Interviewer: The target is the acyl carrier protein of the Act minimal polyketide synthase from Streptomyces, which carries the growing polyketide chain. The binder is an antibody Fv, a paired heavy and light variable domain.

Target sequence: MSALTVDDLKKLLAETAGEDDSVDLAGELDTPFVDLGYDSLALLETAAVLQQRYGIALTDETVGRLGTPRELLDEVNTTPATA

Starting design, heavy then light chain: VH: QVQLQQSDAELVKPGASVKISCKASGYTSRRDYMHWAKQKPEQGLEWIGYIFMYSGIIKYNEKFKGKATLTADKSSSTAYMQLNSLTSEDSAVYFCKRIPRHHWGQGTTLTVSS VL: DIQMTQSPASLSVSVGETVTITCRASENIGNYLAWYQQKQGKSPQLLVYAVSKLGDGVPSRFSGSGSGTQYSLKINSLQSEDFGSYYCQHSNWEGSTFGGGTRLEIK

How does this starting design sit?

Designer: It straddles an acidic surface with a nonpolar strip running through it. From the heavy chain, H:Arg31 forms a salt bridge with the target's Asp39, H:Phe52 lies on that same aspartate, and H:Pro100 rests on Leu36. From the light chain, L:Tyr32 covers Pro32 and Val34, L:Tyr49 hydrogen-bonds to Glu28, and L:Trp93 packs on Val34, Asp39 and Leu43. Numbers simply count along each chain. The structures and the binding effects alike are presumably sensible estimates from a structure prediction model; none is a measurement.

Interviewer: The first step pairs H:R30K with H:F52Y. What happens?

Designer: The pair is computed to be favorable, so it becomes the new parent. Position 30, in CDR-H1, has no steady contact before or after. In CDR-H2, H:Tyr52 keeps the packing on the target's Asp39 and adds a hydrogen bond to the backbone of Gly37. The added hydroxyl is a likely reason, though the substitutions are not tested apart.

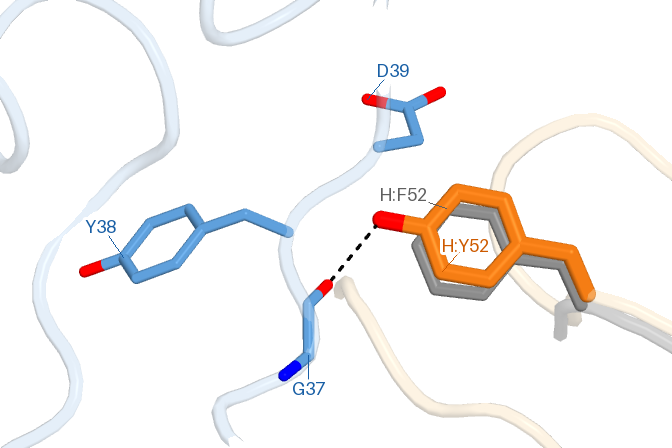
H:F52Y beside the target's Gly37, Tyr38 and Asp39, with the old side chain gray, the new one orange and the target blue. Here and below, any dashes link polar atoms that lie close in one sampled model; the discussion ignores those that don't recur across predictions.

Interviewer: Next, H:R31Q and L:Y49L.

Designer: This step is computed to be unfavorable, and the parent stays. In CDR-H1, H:Arg31 holds Ala17 and pairs with Asp39; H:Gln31 only packs on Asp20 and Gly37. L:Tyr49, a framework residue, contacts Glu28 and Thr31, while L:Leu49 shifts to Asp35. Presumably an acidic surface misses the lost charge and hydroxyl, but the two losses can't be separated.

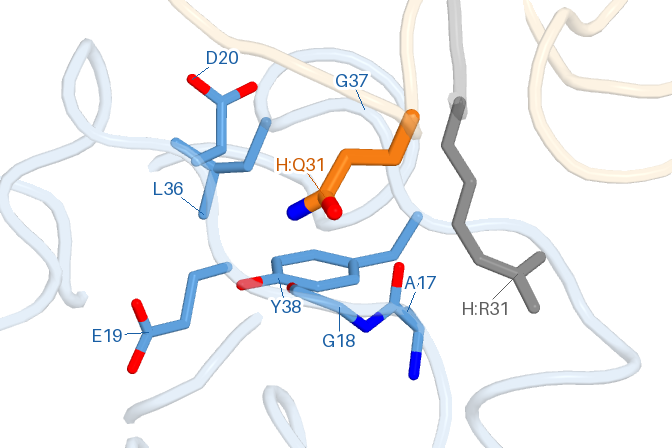
H:R31Q near the target's Ala17, Asp20, Gly37 and Tyr38.

Interviewer: What about H:S29N with H:R101K?

Designer: Roughly neutral, by the computation, so the parent is kept. H:Ser29, in CDR-H1, packs on the target's Asp20, whereas H:Asn29 merely grazes residues 17 to 20. In CDR-H3, both H:Arg101 and H:Lys101 touch their surroundings only lightly. Both substitutions keep the character of the side chain, polar at 29 and positive at 101, which may be why little changes.

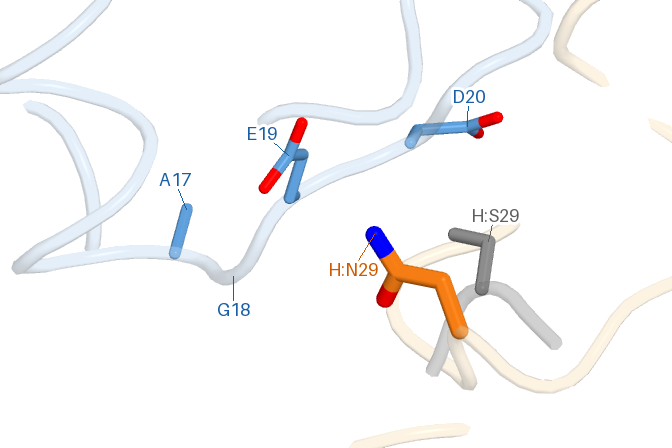
H:S29N near the target's Ala17, Gly18, Glu19 and Asp20.

Interviewer: Then H:Y52R and H:R101Y.

Designer: Together they are computed to be strongly unfavorable, and the parent stands. H:Arg52 keeps the hydrogen bond to the backbone of Gly37 and gains a salt bridge with Asp39. Yet H:Arg31 loses its own salt bridge with Asp39 and its hold on Ala17. Perhaps two arginines are competing for one aspartate. H:Tyr101 bonds to the backbone of Ser22 but gives up a positive charge, so it may share the blame.

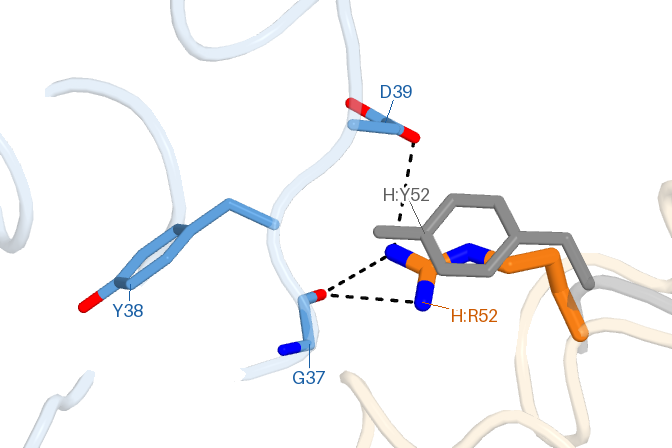
H:Y52R beside the target's Gly37, Tyr38 and Asp39.

Interviewer: How do H:Y52F and L:Y32V fare?

Designer: They are computed to be strongly unfavorable, leaving the parent unchanged. H:Phe52 packs on Gly37 and Asp39 but has no hydroxyl to bond with the Gly37 backbone. In CDR-L1, L:Val32 still reaches the target's Pro32 and Val34, with a smaller side chain and no ring. Its neighbor L:Asn31 loses its contacts with Asp30 and Pro32. Lost polarity at one site and lost size at the other are both plausible causes.

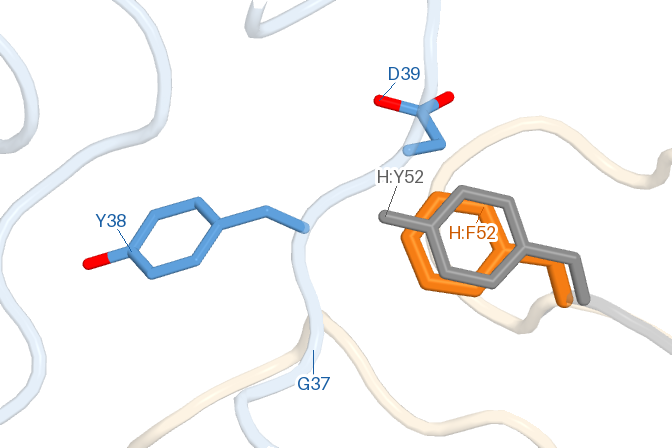
H:Y52F beside the target's Gly37, Tyr38 and Asp39.

Interviewer: Now two neighbors in CDR-L3, L:N92L and L:W93H.

Designer: Strongly unfavorable is the computed verdict, and the parent remains. L:Trp93 packs on the target's Val34 and Ser40; L:His93 packs on Asp39 instead. Position 92 only grazes Val34 as asparagine and finds nothing steady as leucine. The likeliest inference is that histidine, smaller and more polar, is a poor replacement for tryptophan's broad nonpolar surface.

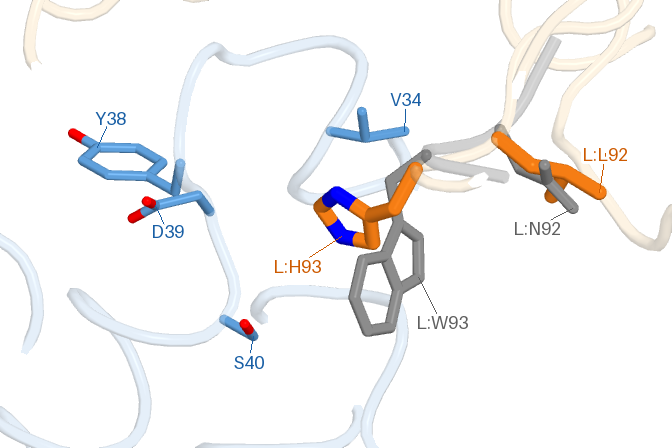
L:W93H and L:N92L near the target's Val34, Tyr38, Asp39 and Ser40.

Interviewer: And H:R31L with L:A50L?

Designer: The model computes this step to be strongly unfavorable, so the parent is retained. Neither leucine is placed with confidence. Before the change, H:Arg31 pairs with Asp39 and packs on Ala17, while L:Ala50, in CDR-L2, rests on the target's Thr31. Leucine cannot replace arginine's charge, which probably matters; what the bulk at position 50 does is unclear.

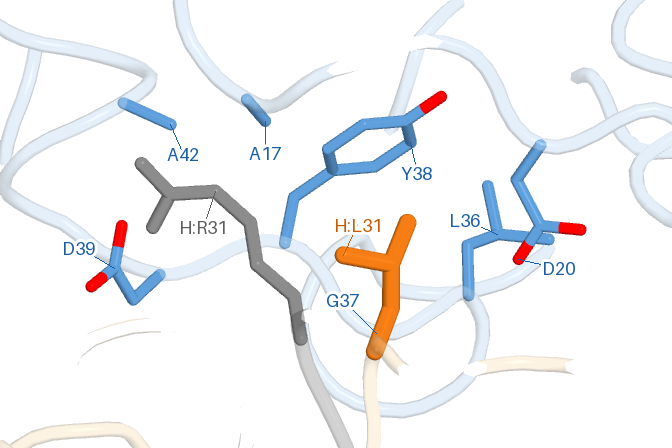
H:R31L in the region of the target's Ala17, Asp20, Gly37 and Asp39.

Interviewer: Suppose position 31 becomes glycine: H:R31G, with L:Y32F.

Designer: That is computed to be unfavorable, and the parent holds. H:Gly31 grazes Gly37 and leaves Asp39 without its salt bridge. L:Phe32 keeps the packing on Pro32 and Val34. H:Asp32 also comes close to the target's Asp20, like charge facing like. Losing the whole arginine side chain seems the more probable cause, though the missing tyrosine hydroxyl can't be excluded.

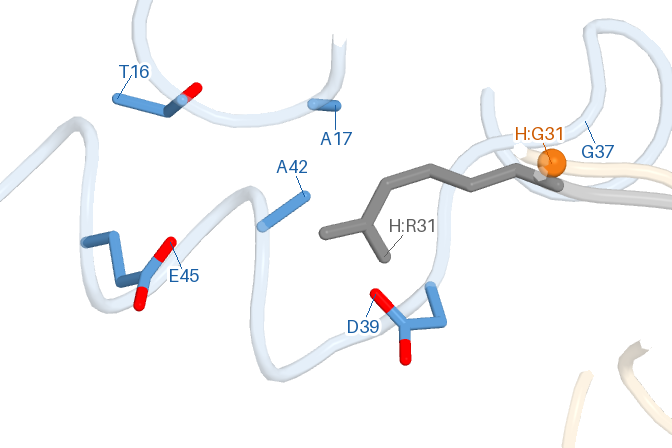
H:R31G near the target's Ala17, Gly37 and Asp39.

Interviewer: The next step joins L:Y32F to L:Y49E.

Designer: It is unfavorable as computed, so the parent carries on. L:Glu49 replaces a hydrogen bond to the target's Glu28 with a like charge close by. L:Phe32 keeps its packing and adds Gly67. Across the interface, H:His102 loses its hydrogen bond to Asp35. Repulsion between the two glutamates is a reasonable inference.

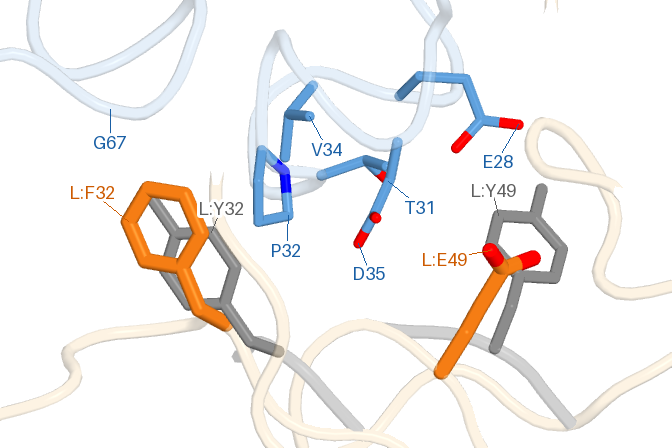
L:Y32F and L:Y49E near the target's Glu28, Thr31, Pro32 and Val34.

Interviewer: What do larger rings do, with H:R31Y and H:Y52W?

Designer: The pair is computed to be unfavorable, and the parent is unchanged. H:Tyr31 packs on Ala17, Gly37 and Asp39 but cannot form the salt bridge. H:Trp52 spreads over Gly37, Tyr38 and Asp39 but drops the hydrogen bond to the Gly37 backbone. It appears that extra aromatic packing doesn't repay the lost charge and polar contacts.

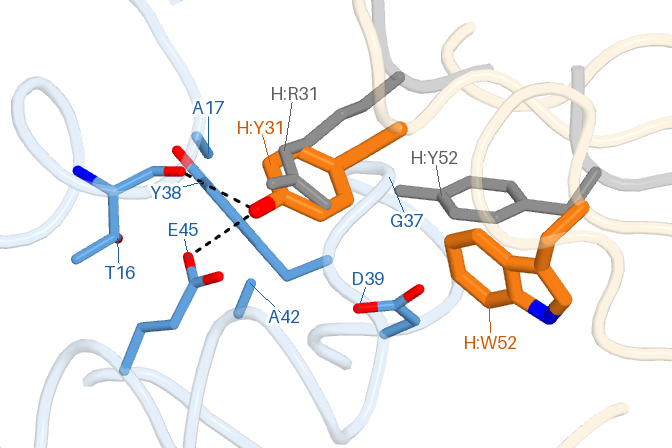
H:R31Y and H:Y52W near the target's Ala17, Gly37, Tyr38 and Asp39.

Interviewer: H:P100R comes next, with L:Y32F.

Designer: Here the computed effect is unfavorable, and the parent stays. The contacts don't explain it. In CDR-H3, H:Pro100 packs on Leu36; H:Arg100 keeps that, adds Gly37, bonds to Ser22 and forms a salt bridge with Asp20. L:Phe32 keeps Pro32 and Val34 and gains Gly67. The only listed loss is L:Trp93's packing on Ser40.

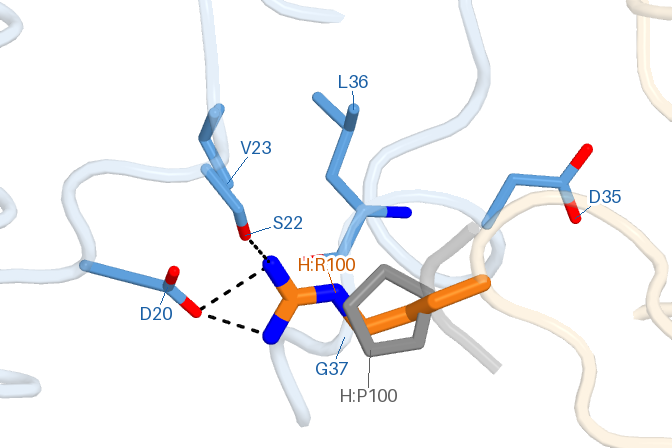
H:P100R near the target's Asp20, Ser22, Leu36 and Gly37.

Interviewer: Then H:Y54N and L:S91F.

Designer: This step is computed to be favorable, and its product becomes the parent. Position 54, in CDR-H2, has no steady contact either way. In CDR-L3, L:Ser91 merely grazes the target's Val34, while L:Phe91 packs on Val34 and Asp35. A large nonpolar ring against valine is a plausible source of the gain. H:Arg31 also swaps its salt bridge from Asp39 to Asp20 and packs on Gly37 and Tyr38.

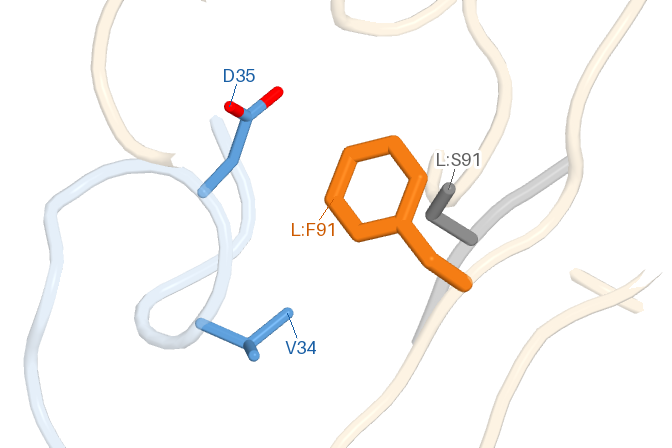
L:S91F against the target's Val34 and Asp35.

Interviewer: How about H:K30E with L:K53R?

Designer: About neutral, as computed, so the parent is kept. H:Lys30 grazes the target's Glu19, and H:Glu30 has no steady contact. In CDR-L2, L:Arg53 keeps the hydrogen bond to the backbone of Gly27 and adds a salt bridge with Glu28. A gain at 53 could be offset by the reversed charge at 30, but the pair can't show that.

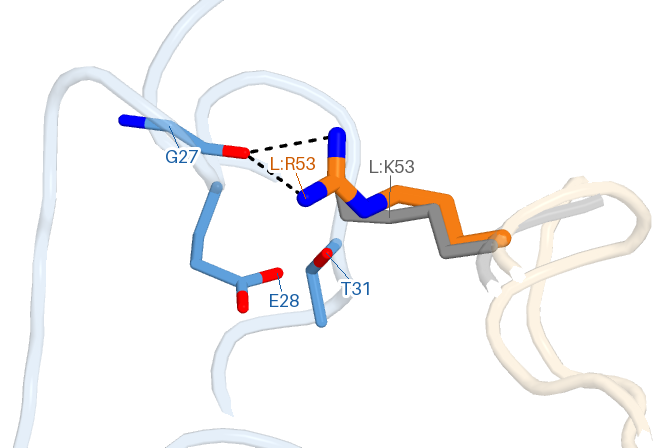
L:K53R near the target's Gly27, Glu28 and Thr31.

Interviewer: Now H:Y33S and L:G95S.

Designer: These are computed to be favorable, and they give a new parent. That is surprising from the contacts: H:Tyr33, in CDR-H1, packs on Val34, Gly37 and Tyr38 and bonds to the Tyr38 backbone, while H:Ser33 touches nothing steadily. Position 95, in CDR-L3, is contact-free throughout. H:Ser29 gains a hydrogen bond to Asp20, and H:Arg31 reaches Gly18 but gives up its salt bridge with Asp20. Perhaps the smaller serine lets its neighbors resettle; that is tentative.

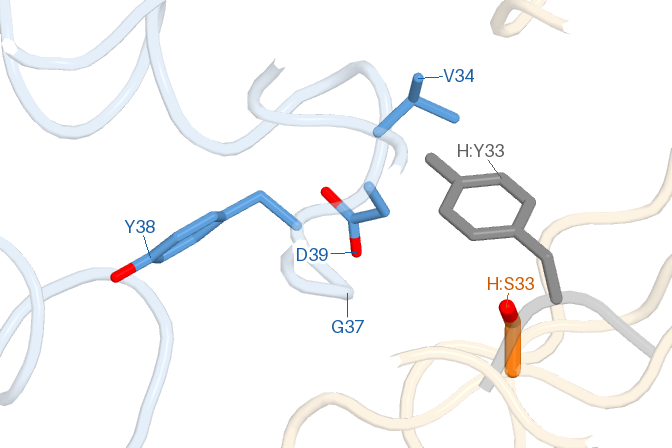
H:Y33S near the target's Val34, Gly37, Tyr38 and Asp39.

Interviewer: Next, H:R101H and L:Y49W.

Designer: The computed result is strongly unfavorable, and the parent stays. In this parent, H:Arg101 packs on Ser22 and forms a salt bridge with Glu28; H:His101 only grazes Asp35. L:Trp49 packs on Thr31 and Asp35 but loses tyrosine's hydrogen bond to Glu28. Both substitutions therefore strip a polar partner from the same glutamate, a likely cause.

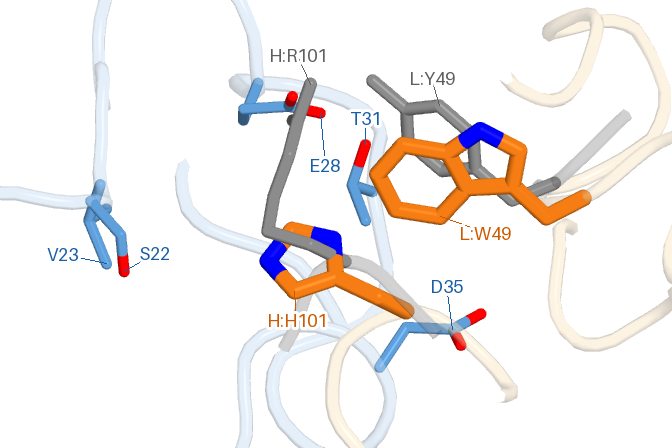
L:Y49W and H:R101H near the target's Ser22, Glu28, Thr31 and Asp35.

Interviewer: And H:I57R with L:N92I?

Designer: Computed to be strongly unfavorable, this step leaves the parent in place. H:Ile57, in CDR-H2, packs on the target's Asp39 and Leu41. H:Arg57 gains a salt bridge with Asp39 but abandons Leu41, and H:Ser55 loses its hydrogen bond to Asp39. L:Ile92 grazes Val34 just as asparagine does. The lost nonpolar contact with leucine probably counts for more than the new charge pair.

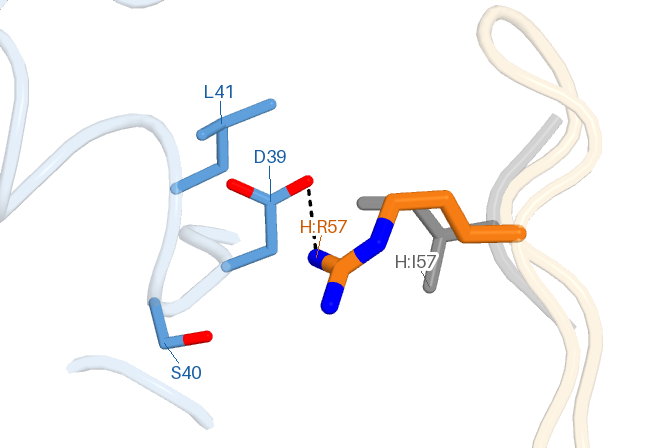
H:I57R near the target's Asp39, Ser40 and Leu41.

Interviewer: What about H:Y52F and H:P100F?

Designer: The pair is computed to be strongly unfavorable, so the parent remains. H:Tyr52 now bonds to the backbone of Tyr38; H:Phe52 loses that bond while still packing on Tyr38 and Asp39. H:Phe100 keeps Val23 and Leu36 but leaves Asp20. The missing hydroxyl is one likely cost, and the bulkier ring at 100 may be another.

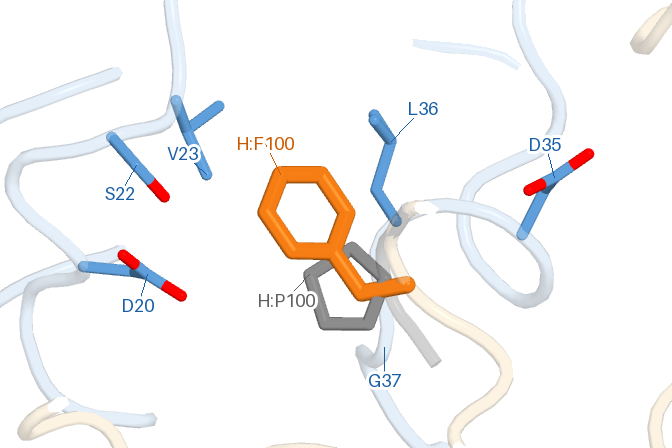
H:P100F near the target's Asp20, Val23 and Leu36.

Interviewer: And H:P100R with L:Y32W?

Designer: Strongly unfavorable, the computation says, and the parent is kept. H:Arg100 gains a salt bridge with Asp20 and bonds to Ser22 and the Leu36 backbone, but leaves Val23. Meanwhile H:Arg98 loses its own salt bridge with Asp20, so one charge may simply be displacing another. L:Trp32 stays on Pro32 but leaves Val34.

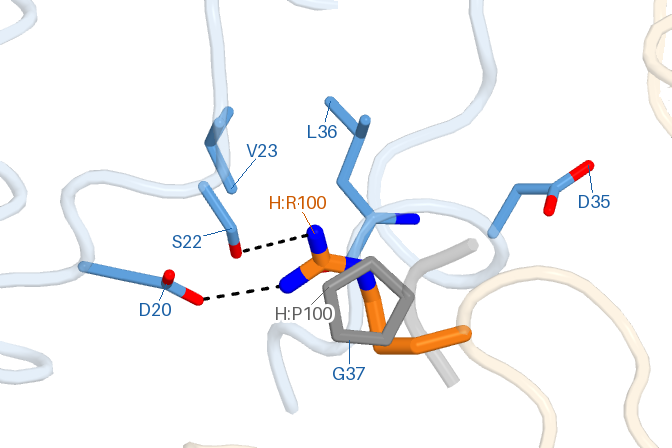
H:P100R near the target's Asp20, Ser22, Val23 and Leu36.

Interviewer: Where does that leave the design?

Designer: With the parent that carries H:R30K, H:Y33S, H:F52Y, H:Y54N, L:S91F and L:G95S. Relative to the start, it is computed to be strongly favorable.

Final design, heavy then light chain: VH: QVQLQQSDAELVKPGASVKISCKASGYTSKRDSMHWAKQKPEQGLEWIGYIYMNSGIIKYNEKFKGKATLTADKSSSTAYMQLNSLTSEDSAVYFCKRIPRHHWGQGTTLTVSS VL: DIQMTQSPASLSVSVGETVTITCRASENIGNYLAWYQQKQGKSPQLLVYAVSKLGDGVPSRFSGSGSGTQYSLKINSLQSEDFGSYYCQHFNWESSTFGGGTRLEIK

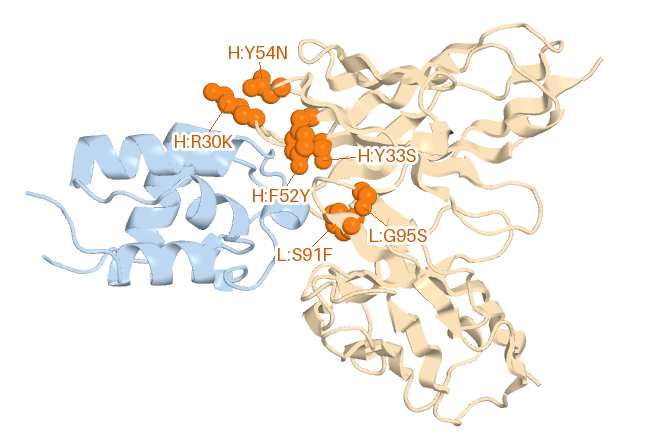
The whole final complex, with the target pale blue, the binder pale orange and the side chains that differ from the start as orange spheres.

Interviewer: So what does this target want from a binder?

Designer: The predictions favor matching its acids with a few well-placed polar and positive side chains while covering its nonpolar strip. At H:31 they favor arginine: glutamine, leucine, glycine and tyrosine all come out worse, though always with a partner substitution. H:52 wants tyrosine, which combines packing with a hydrogen bond; phenylalanine, tryptophan and arginine fare worse in their pairs. L:49 also favors tyrosine, facing Glu28, over leucine, glutamate or tryptophan. A positive residue suits H:101, where lysine is tolerated but tyrosine and histidine appear in poor pairs.

For the nonpolar strip, the predictions favor tryptophan at L:93, phenylalanine at L:91, isoleucine at H:57 and proline at H:100. Tyrosine at L:32 is the safer choice, but its replacements are never tested alone. H:30 and L:53 look more forgiving, and H:33 can apparently be small.

What to avoid is a negative charge facing Glu28, and the assumption that every new salt bridge helps. Arginine gains one at H:52, H:57 and H:100, yet each of those steps is predicted to weaken binding. Since every step changes two residues, these remain leads to test singly, not settled rules.